# Minibinder design against an Activator of Hsp90 ATPase homologue domain

The target is the Activator of Hsp90 ATPase homologue 1/2-like C-terminal domain-containing protein from Bacillales.

Target sequence: MTSFLFYKKEMISLNTQSNKNAVVVYNFNISSDKVFEAWIDPDKVMKWMFPKGDIQRVEIDRSVGGSFSFVDLREGKEIDHRGEYLEIERPKRLVFTWGIPKETPDAARVNIDIVSIKAGCELTLTHELLPDWSDFAPQTEQAWRNMLEAMDKVLS

Starting binder: GEMTAIEMDRELRRLAAVAGPDDADEVREFYREMKRRFPGLFGNDDSDESDDAFLARLAESARRDAQ

Modelled complex:
């Protein structure tokens, strides 16, 4: 598995050297278990993902190495967001890749960290942007914040 | 033929870095074409930032990086 180790090393190195992170912190008055499951339950994802779009289909293989496809319709065009789950540690950590392969072979790494707090939980989302995408960090943060606000409404 | 999404992003940064006052429409039109071709990557459907605000911020960043 020399190629696999090489890819992981280079991906980690690129992430730490020149990447810009889009970071969102969101407090839920909802248990960490429920917030975590909303990311990998297709019935929940159908309700909260892409609140400004028109989500059409959700497919999830909820295992490490499993993939997902989230299709929304925007201005008459279907956008197929795809990724692979890299880490699944219920209820505290989810890591996946995130891309639009019809538009670019590039993919980002998204980290979800959830910590139980007195009234519910605190979710930290870190979307690791490759250097060429770094100017999009503010839009990326706003997009995820809008999605997390939609999740909060669905789960509340 | 066709430019990739990353090639268009790089070209947008290049145009923004060298744009003078009279080039604003050219930069805006290029960004509009990027969004038409790559609506998932560059679509402004989940953000409150206007195109002009983004392009102004991009120009500042691109000029700084060109130094």
């Amino acid at each position: 598995m020399t190629s696999f180790l090489f890819y992981k090393k280079e991906m980690i190195s690129l992430n730490t050297q020149s990447n810009k992170n889009a970071v969102v912190v969101y407090n839920f008055n909802i248990s960490s278990d429920k917030v975590f499951e909303a990311w990998i339950d297709p019935d929940k994802v159908m309700k909260w993902m892409f609140p400004k779009g028109d989500i059409q289909r959700v497919e999830i293989d909820r295992s490490v190495g499993g993939s997902f496809s989230f299709v929304d319709l925007r201005e008459g065009k279907e956008i197929d967001h795809r990724g692979e789950y890299l880490e699944i540690e219920r209820p505290k950590r989810l890591v996946f890749t995130w891309g639009i392969p019809k538009e670019t072979p590039d993919a980002a790494r998204v980290n979800i960290d959830i910590v139980s707090i007195k009234a519910g939980c605190e979710l930290t989302l870190t979307h690791e942007l490759l250097p060429d995408w770094s100017d999009f960090a503010p839009q990326t943060e706003q997009a995820w914040r809008n999605m997390l606000e939609a999740m909060d409404k669905v789960l509340s | 033929g066709e430019m990739t999404a990353i090639e268009m992003d790089r070209e947008l940064r290049r145009l923004a870095a060298v744009a003078g006052p009279d080039d604003a429409d050219e930069v805006r039109e290029f960004y509009r074409e990027m969004k038409r071709r790559f609506p998932g990557l560059f679509g402004n459907d989940d953000s409150d930032e206007s195109d002009d605000a983004f392009l102004a911020r991009l120009a500042e960043s691109a000029r700084r990086d060109a130094q």

All structures and binding outcomes here are computed, not measured.

## 1. Ile6Val/Phe42His

For Ile6Val/Phe42His, predicted affinity rises relative to the starting design. In the binder's first helix, Ile6 rests on target Asp132 and Trp133, which the shorter Val only grazes. In the binder's loop, His42 keeps Phe's contact with target Phe136 but leaves Trp133. Binder Ala5 and Leu41 now reach Trp133, so smaller side chains may let their neighbours settle closer. Both swaps carry forward.

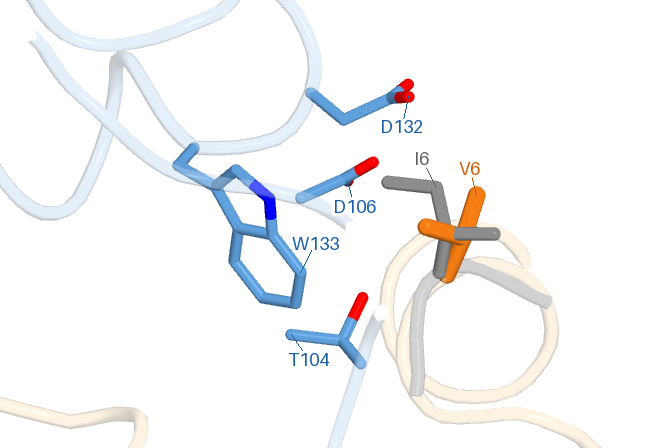
Ile6Val near target Asp132 and Trp133, with the old side chain gray, the new one orange and target residues blue. In every panel, a dashed line is a polar contact in that particular model; the description keeps to bonds found in a majority of the models.

## 2. Asp45Leu/Asp48Glu

With Asp45Leu/Asp48Glu, the binder is predicted to bind far more loosely than the best design so far. In the loop, Asp45 skims target Lys52 and Arg74, while Asp48 forms a salt bridge with Lys52. The candidate has no reliable placement. Removing one acid and lengthening another may spoil the match to this basic patch.

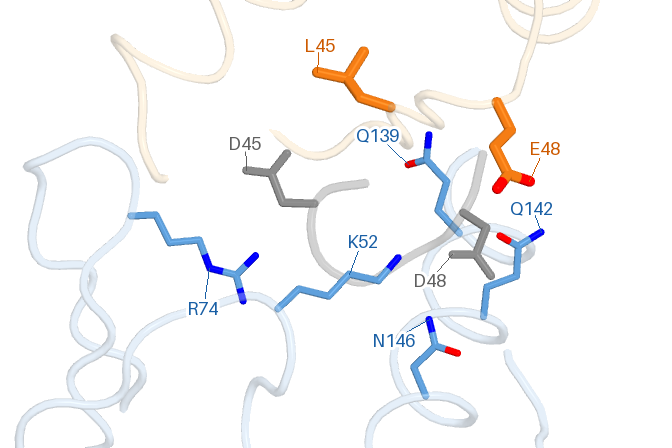
Asp45Leu/Asp48Glu overlaid on the earlier pose, near target Lys52 and Arg74.

## 3. Arg13Asn/Pro39Tyr

The computed outcome for Arg13Asn/Pro39Tyr is strongly negative against the best design so far, and its docking is uncertain. Arg13, in the first helix, pairs with target Asp135, a salt bridge that neutral Asn cannot make. Pro39 lies against target Ile79 and Glu103, and Tyr would add bulk while relaxing the loop's backbone. Either change could be responsible.

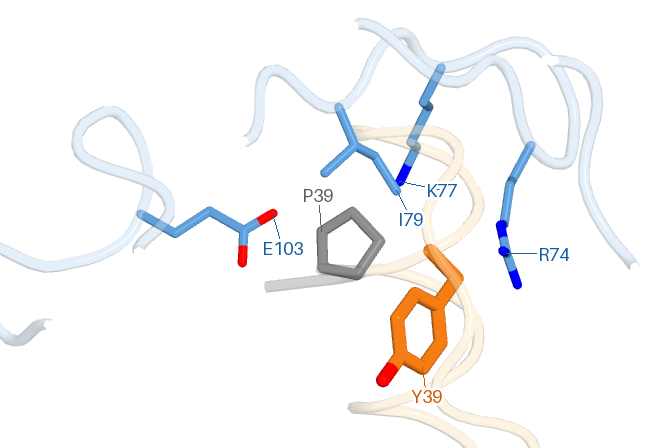
Pro39Tyr overlaid on the earlier pose, near target Ile79 and Glu103.

## 4. Glu49Arg/Leu58Phe

Should Glu49Arg/Leu58Phe be made, recognition is expected to deteriorate sharply. Loop residue Glu49 hydrogen-bonds to target Gln139, and Leu58, in the third helix, sits against target Asp135. No dependable complex emerges. The charge reversal may disturb the acidic loop, or the ring may crowd Asp135.

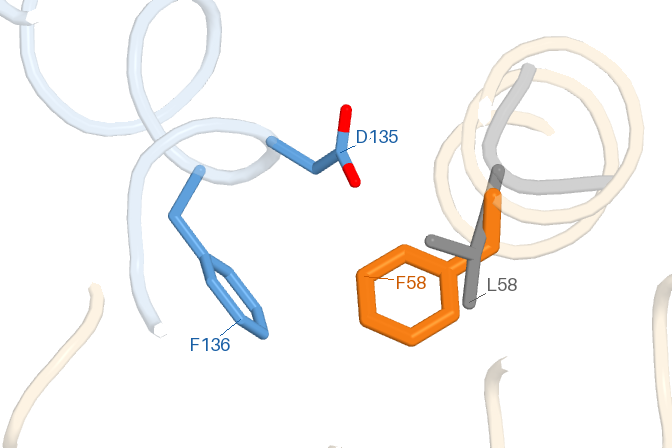
Leu58Phe overlaid on the earlier pose, beside target Asp135 and Phe136.

## 5. Asn44Leu/Asp48Glu

For Asn44Leu/Asp48Glu, modelled affinity falls far below the best design so far. Asn44, in the loop, touches target Gln139, and Asp48 pairs with target Lys52. The new contacts cannot be established. Glu48 has now appeared in two steep losses, suggesting that length matters alongside charge, though it is never tested alone.

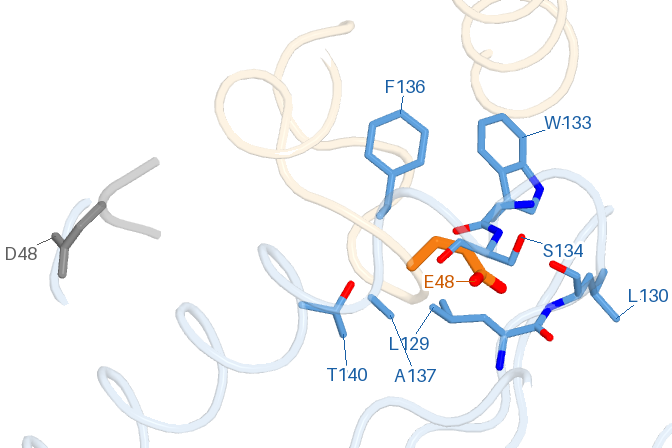
Asp48Glu overlaid on the earlier pose, with target Trp133, Phe136 and Thr140 drawn.

## 6. Phe38Asn/Glu49His

Once Phe38Asn/Glu49His is introduced, predicted binding is much looser, with no trustworthy arrangement on the target. Phe38, early in the loop, lies against target Glu103, and Asn offers far less surface. His49 removes the carboxylate that suits a hydrogen bond from target Gln139. The two effects cannot be separated.

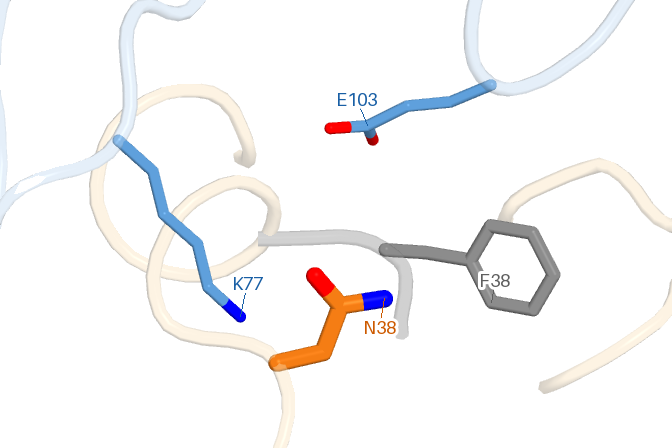
Phe38Asn overlaid on the earlier pose, near target Lys77 and Glu103.

## 7. Phe38Leu/Arg57Gln

Phe38Leu/Arg57Gln computes as far worse than the best design so far, again without a credible placement. Leu stays hydrophobic but gives up the flat ring beside target Glu103. In the third helix, Arg57 hydrogen-bonds to the backbone of target Asp135 and leans on Pro138. The shorter Gln may not reach both.

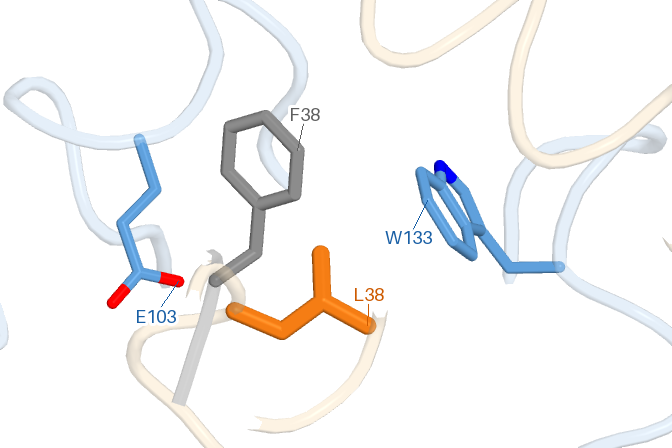
Phe38Leu overlaid on the earlier pose, near target Glu103 and Trp133.

## 8. Arg36Tyr/Ser47Gly

With Arg36Tyr/Ser47Gly, recognition is expected to deteriorate greatly. Arg36, in the second helix, has a backbone hydrogen bond with target Lys77, despite their like charges. Ser47 nestles against target Gln139 and Gln142. The candidate's position is unresolved, and any relief of repulsion may be outweighed by Gly making the loop floppier.

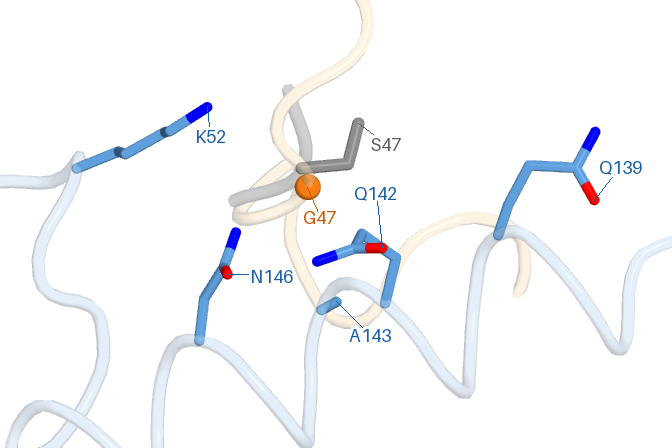
Ser47Gly near target Lys52, Gln139 and Gln142.

## 9. Glu49His/Phe54Tyr

For Glu49His/Phe54Tyr, predicted affinity drops steeply, and the docking is unreliable. Phe54, in the third helix, covers target Phe136 and Gln139, where an added hydroxyl could be hard to accommodate. Glu49's hydrogen bond to target Gln139 is also at stake. Every replacement of Glu49 accompanies a large loss, although always with another swap.

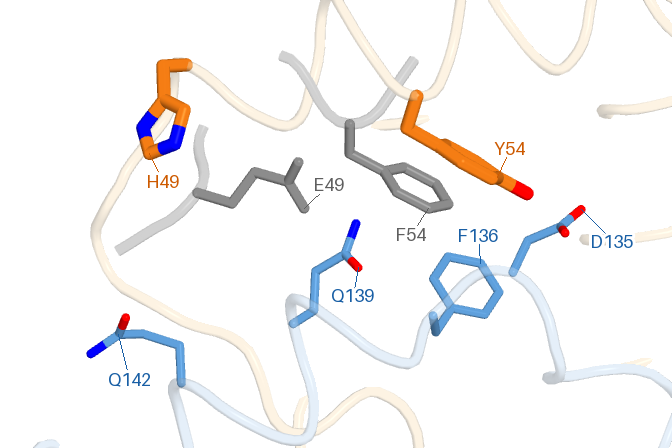
Glu49His/Phe54Tyr near target Phe136, Gln139 and Gln142.

## 10. Val6Asp/Asn44Ser

The Val6Asp/Asn44Ser binder is modelled as binding much more loosely, with no settled position. Val6 brushes target Asp106, Asp132 and Trp133, so Asp would bring negative charge toward other acids and a nonpolar ring. Ser44 shortens the side chain touching target Gln139. Repulsion is a plausible cause, but it is not isolated.

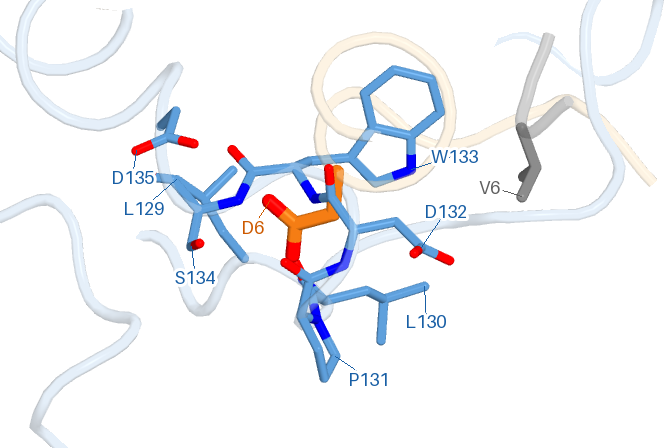
Val6Asp overlaid on the earlier pose, near target Asp132 and Trp133.

## 11. Asp45Glu/Ser61His

The computed result for Asp45Glu/Ser61His is strongly negative against the best design so far. Glu45 engages target Arg74 more closely than Asp does. His61, in the third helix, keeps Ser's hydrogen bond to target Asp135 and adds contacts with Asp132 and Phe136. However, binder Arg36 loses target Lys77, and binder Leu41 no longer rests on target Glu103. The larger side chains may gain locally at the expense of the overall fit.

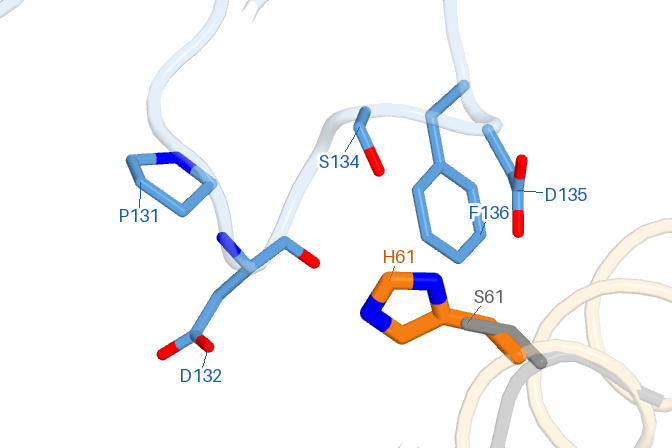
Ser61His near target Asp132, Asp135 and Phe136, with the old binder overlaid on the new pose.

## 12. Leu41Tyr/Asp46Gln

Should Leu41Tyr/Asp46Gln be made, predicted recognition worsens markedly. In the loop, Tyr41 keeps target Trp133 but loses Leu's packing against Glu103 and Thr104. Gln46 reaches target Phe50 and Lys52, yet gives up Asp's salt bridge with Arg74. Binder Asp45 takes over that pairing, apparently without making up for the losses.

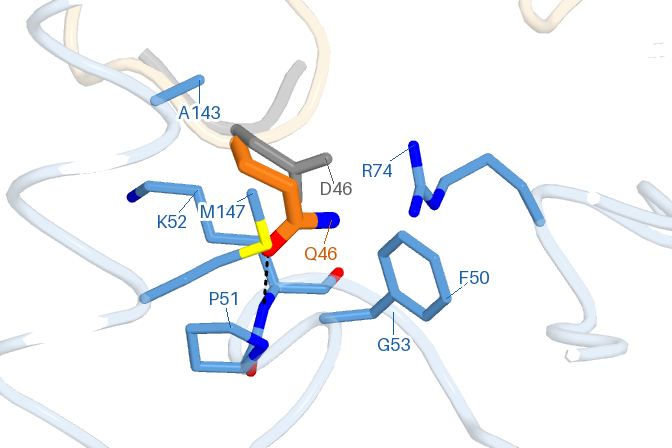
Asp46Gln near target Phe50, Lys52 and Arg74.

## 13. Asp9Val/Asn44Ala

For Asp9Val/Asn44Ala, predicted affinity rises far above the best design so far. Asp9, in the first helix, lies against target Trp133 and close to the like-charged Asp132. Val removes that repulsion and contacts both Trp133 and Phe136. Ala44 trades Asn's contact with target Gln139 for one with Phe136.

The binder shifts, bringing its Tyr31 onto target Phe136 and Gln139 while giving up backbone hydrogen bonds to Glu103. Better nonpolar cover of the target's aromatic pair probably explains the gain, though neither swap can claim it alone. Both carry forward into the new best design so far.

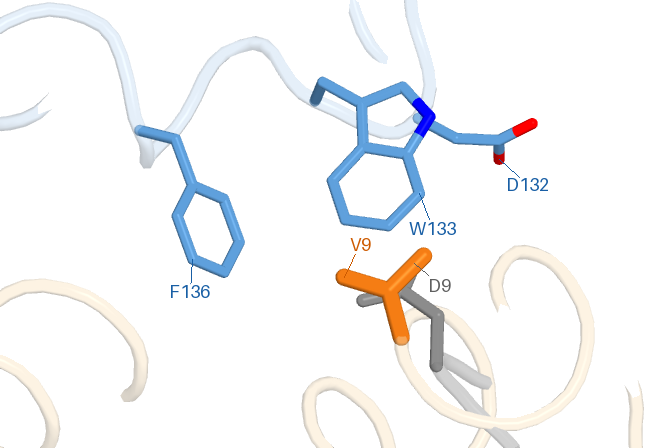
Asp9Val beside target Asp132, Trp133 and Phe136.

## 14. Val9Leu/Leu41Pro

With Val9Leu/Leu41Pro, the binder is expected to bind far more loosely. Leu9 keeps target Trp133 and Phe136 and adds Asp132. Pro41 leaves Trp133 for target Trp98 and Trp144, while binder Tyr31 and Arg36 lose their holds on the target. Proline's restricted backbone may reroute the loop, though the larger Leu9 could also contribute.

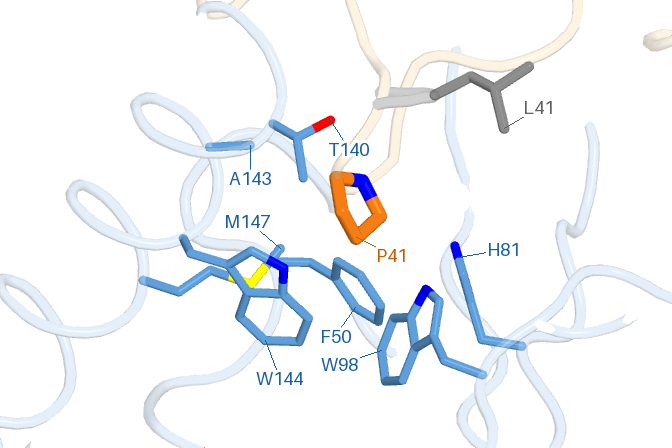
Leu41Pro near target Trp98 and Trp144, with the old binder overlaid on the new pose.

## 15. Met34Phe/Ala66Leu

Computed against the best design so far, Met34Phe/Ala66Leu is about flat. In the second helix, Met34 touches target Trp133, and Phe extends this to Phe136. Near the binder's end, Ala66 grazes target Ile12 and Asn15, whereas Leu makes no lasting contact. Binder Arg36 also loses its bond to target Lys77, so gains and losses may cancel. Neither swap is kept.

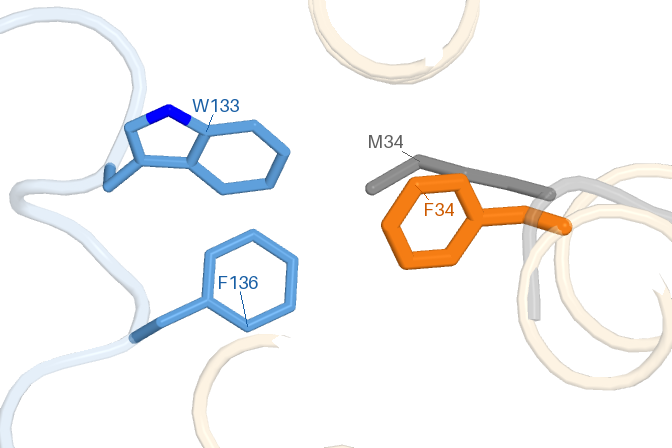
Met34Phe beside target Trp133 and Phe136.

## 16. Met34Trp/Pro39Trp

Should Met34Trp/Pro39Trp be made, recognition is predicted to deteriorate sharply. Trp34 reaches target Trp133 and Phe136, as Phe does. Trp39 retains Pro's contacts with target Arg74 and Ile79 but loses Lys77, and binder Tyr31 comes away from target Phe136 and Gln139. The rings may be too bulky. Both aromatic replacements of Pro39 accompany large losses, hinting that the loop needs its compact, rigid shape.

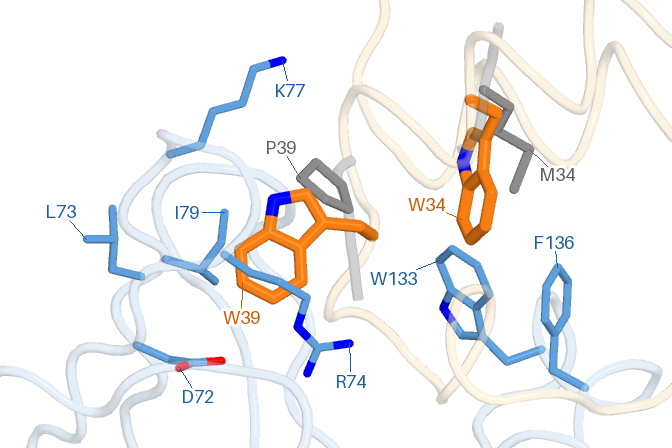
Met34Trp/Pro39Trp near target Arg74, Ile79, Trp133 and Phe136.

## 17. Met34Phe/Leu41Ala

For Met34Phe/Leu41Ala, predicted affinity stays about level, and the best design so far is unchanged. Phe34 again adds target Phe136, while binder Tyr31 loses it, so one ring may simply replace another. Ala41 still touches target Trp133, suggesting that Leu's full length is dispensable in this combination.

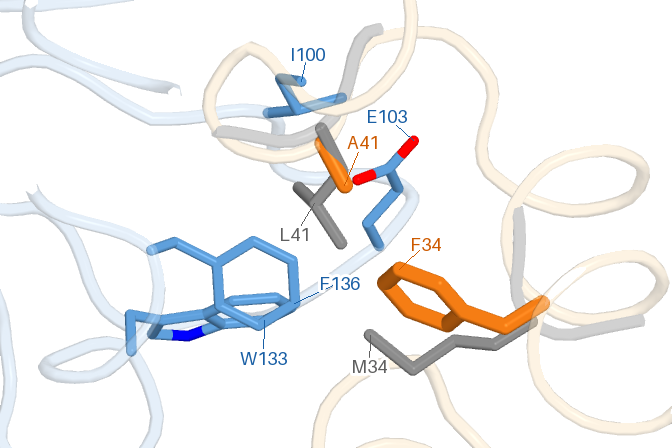
Met34Phe/Leu41Ala near target Glu103, Trp133 and Phe136.

## 18. Val6Ile/Arg57Tyr

Once Val6Ile/Arg57Tyr is introduced, modelled binding is much looser. Ile6 restores fuller contact with target Asp132 and Trp133. Tyr57 keeps target Pro138 but exchanges Arg's bond to the Asp135 backbone for one to Lys20. The binder moves, and its Tyr31 and Met34 lose target Phe136 and Trp133, respectively. Those losses probably outweigh the new contacts.

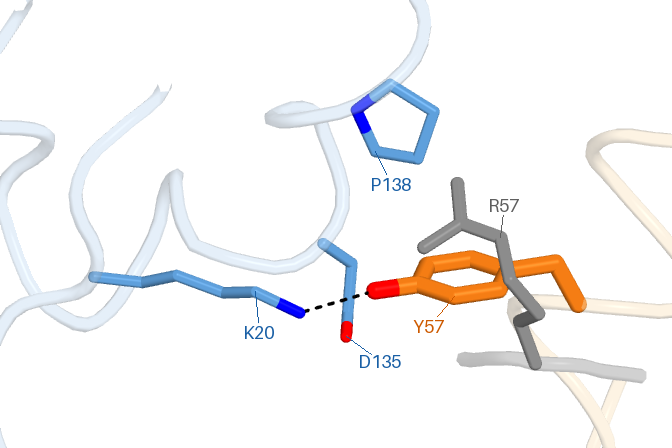
Arg57Tyr near target Lys20, Asp135 and Pro138.

## 19. Met34Phe/Glu60Ala

The computed outcome for Met34Phe/Glu60Ala is roughly flat, and neither swap is kept. Position 60, in the third helix, has no persistent target contact as Glu or Ala. Phe34 once more adds target Phe136, while hydrogen bonds to target Gln139 and Lys77 disappear. Level results with different partners suggest that Phe34 is tolerated but offers no net gain.

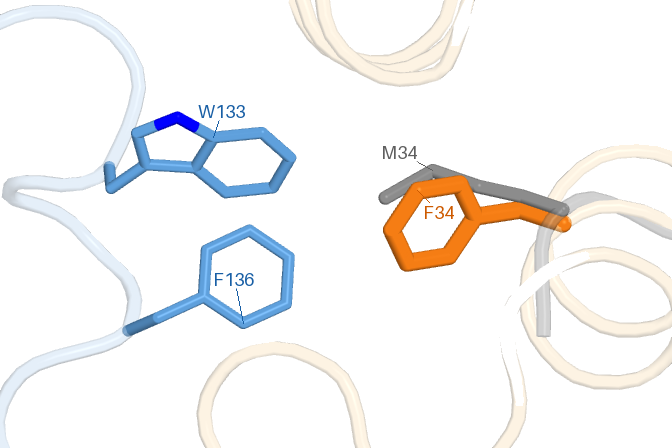
Met34Phe against target Trp133 and Phe136.

## The best design and what the target wants

The best design is candidate 13, carrying Ile6Val/Asp9Val/Phe42His/Asn44Ala. Its interface is confidently modelled, and its predicted binding is far better than the starting design's.

Final binder: GEMTAVEMVRELRRLAAVAGPDDADEVREFYREMKRRFPGLHGADDSDESDDAFLARLAESARRDAQ

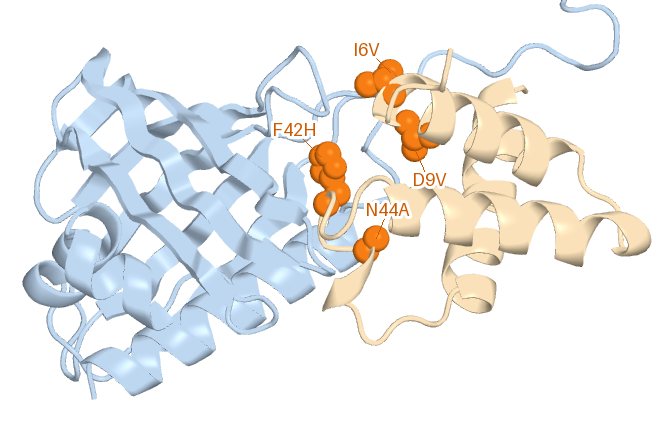
The final complex, with the target pale blue, the binder pale orange and the changed side chains as orange spheres.

The predictions favor nonpolar cover over target Trp133 and Phe136. Binder Ala5, Val9 and Ala44 supply small side chains, supported by Tyr31, Met34, Leu41, His42 and Phe54. Val is favored at binder position 6, and acids are best avoided at 6 and 9, near target Asp132. Position 34 also accepts Phe, and 41 accepts Ala alongside it.

Around that patch, the predictions favor matched charges and hydrogen bonds. Binder Arg10 pairs with target Asp132, Arg13 with target Asp135, and Asp46 with target Arg74. Binder Arg57 and Ser61 also hydrogen-bond to Asp135, and Tyr31 to target Gln139. In the binder's loop, the safest choices are Phe38, Pro39 and the original polar stretch from Asp45 to Glu49.

Large rings at binder positions 39, 41, 57 and 58, and proline at 41, all accompany large predicted losses, although paired swaps leave individual blame uncertain. Extra local contacts appear to be of little use when they disturb the fit around the target's aromatic pair.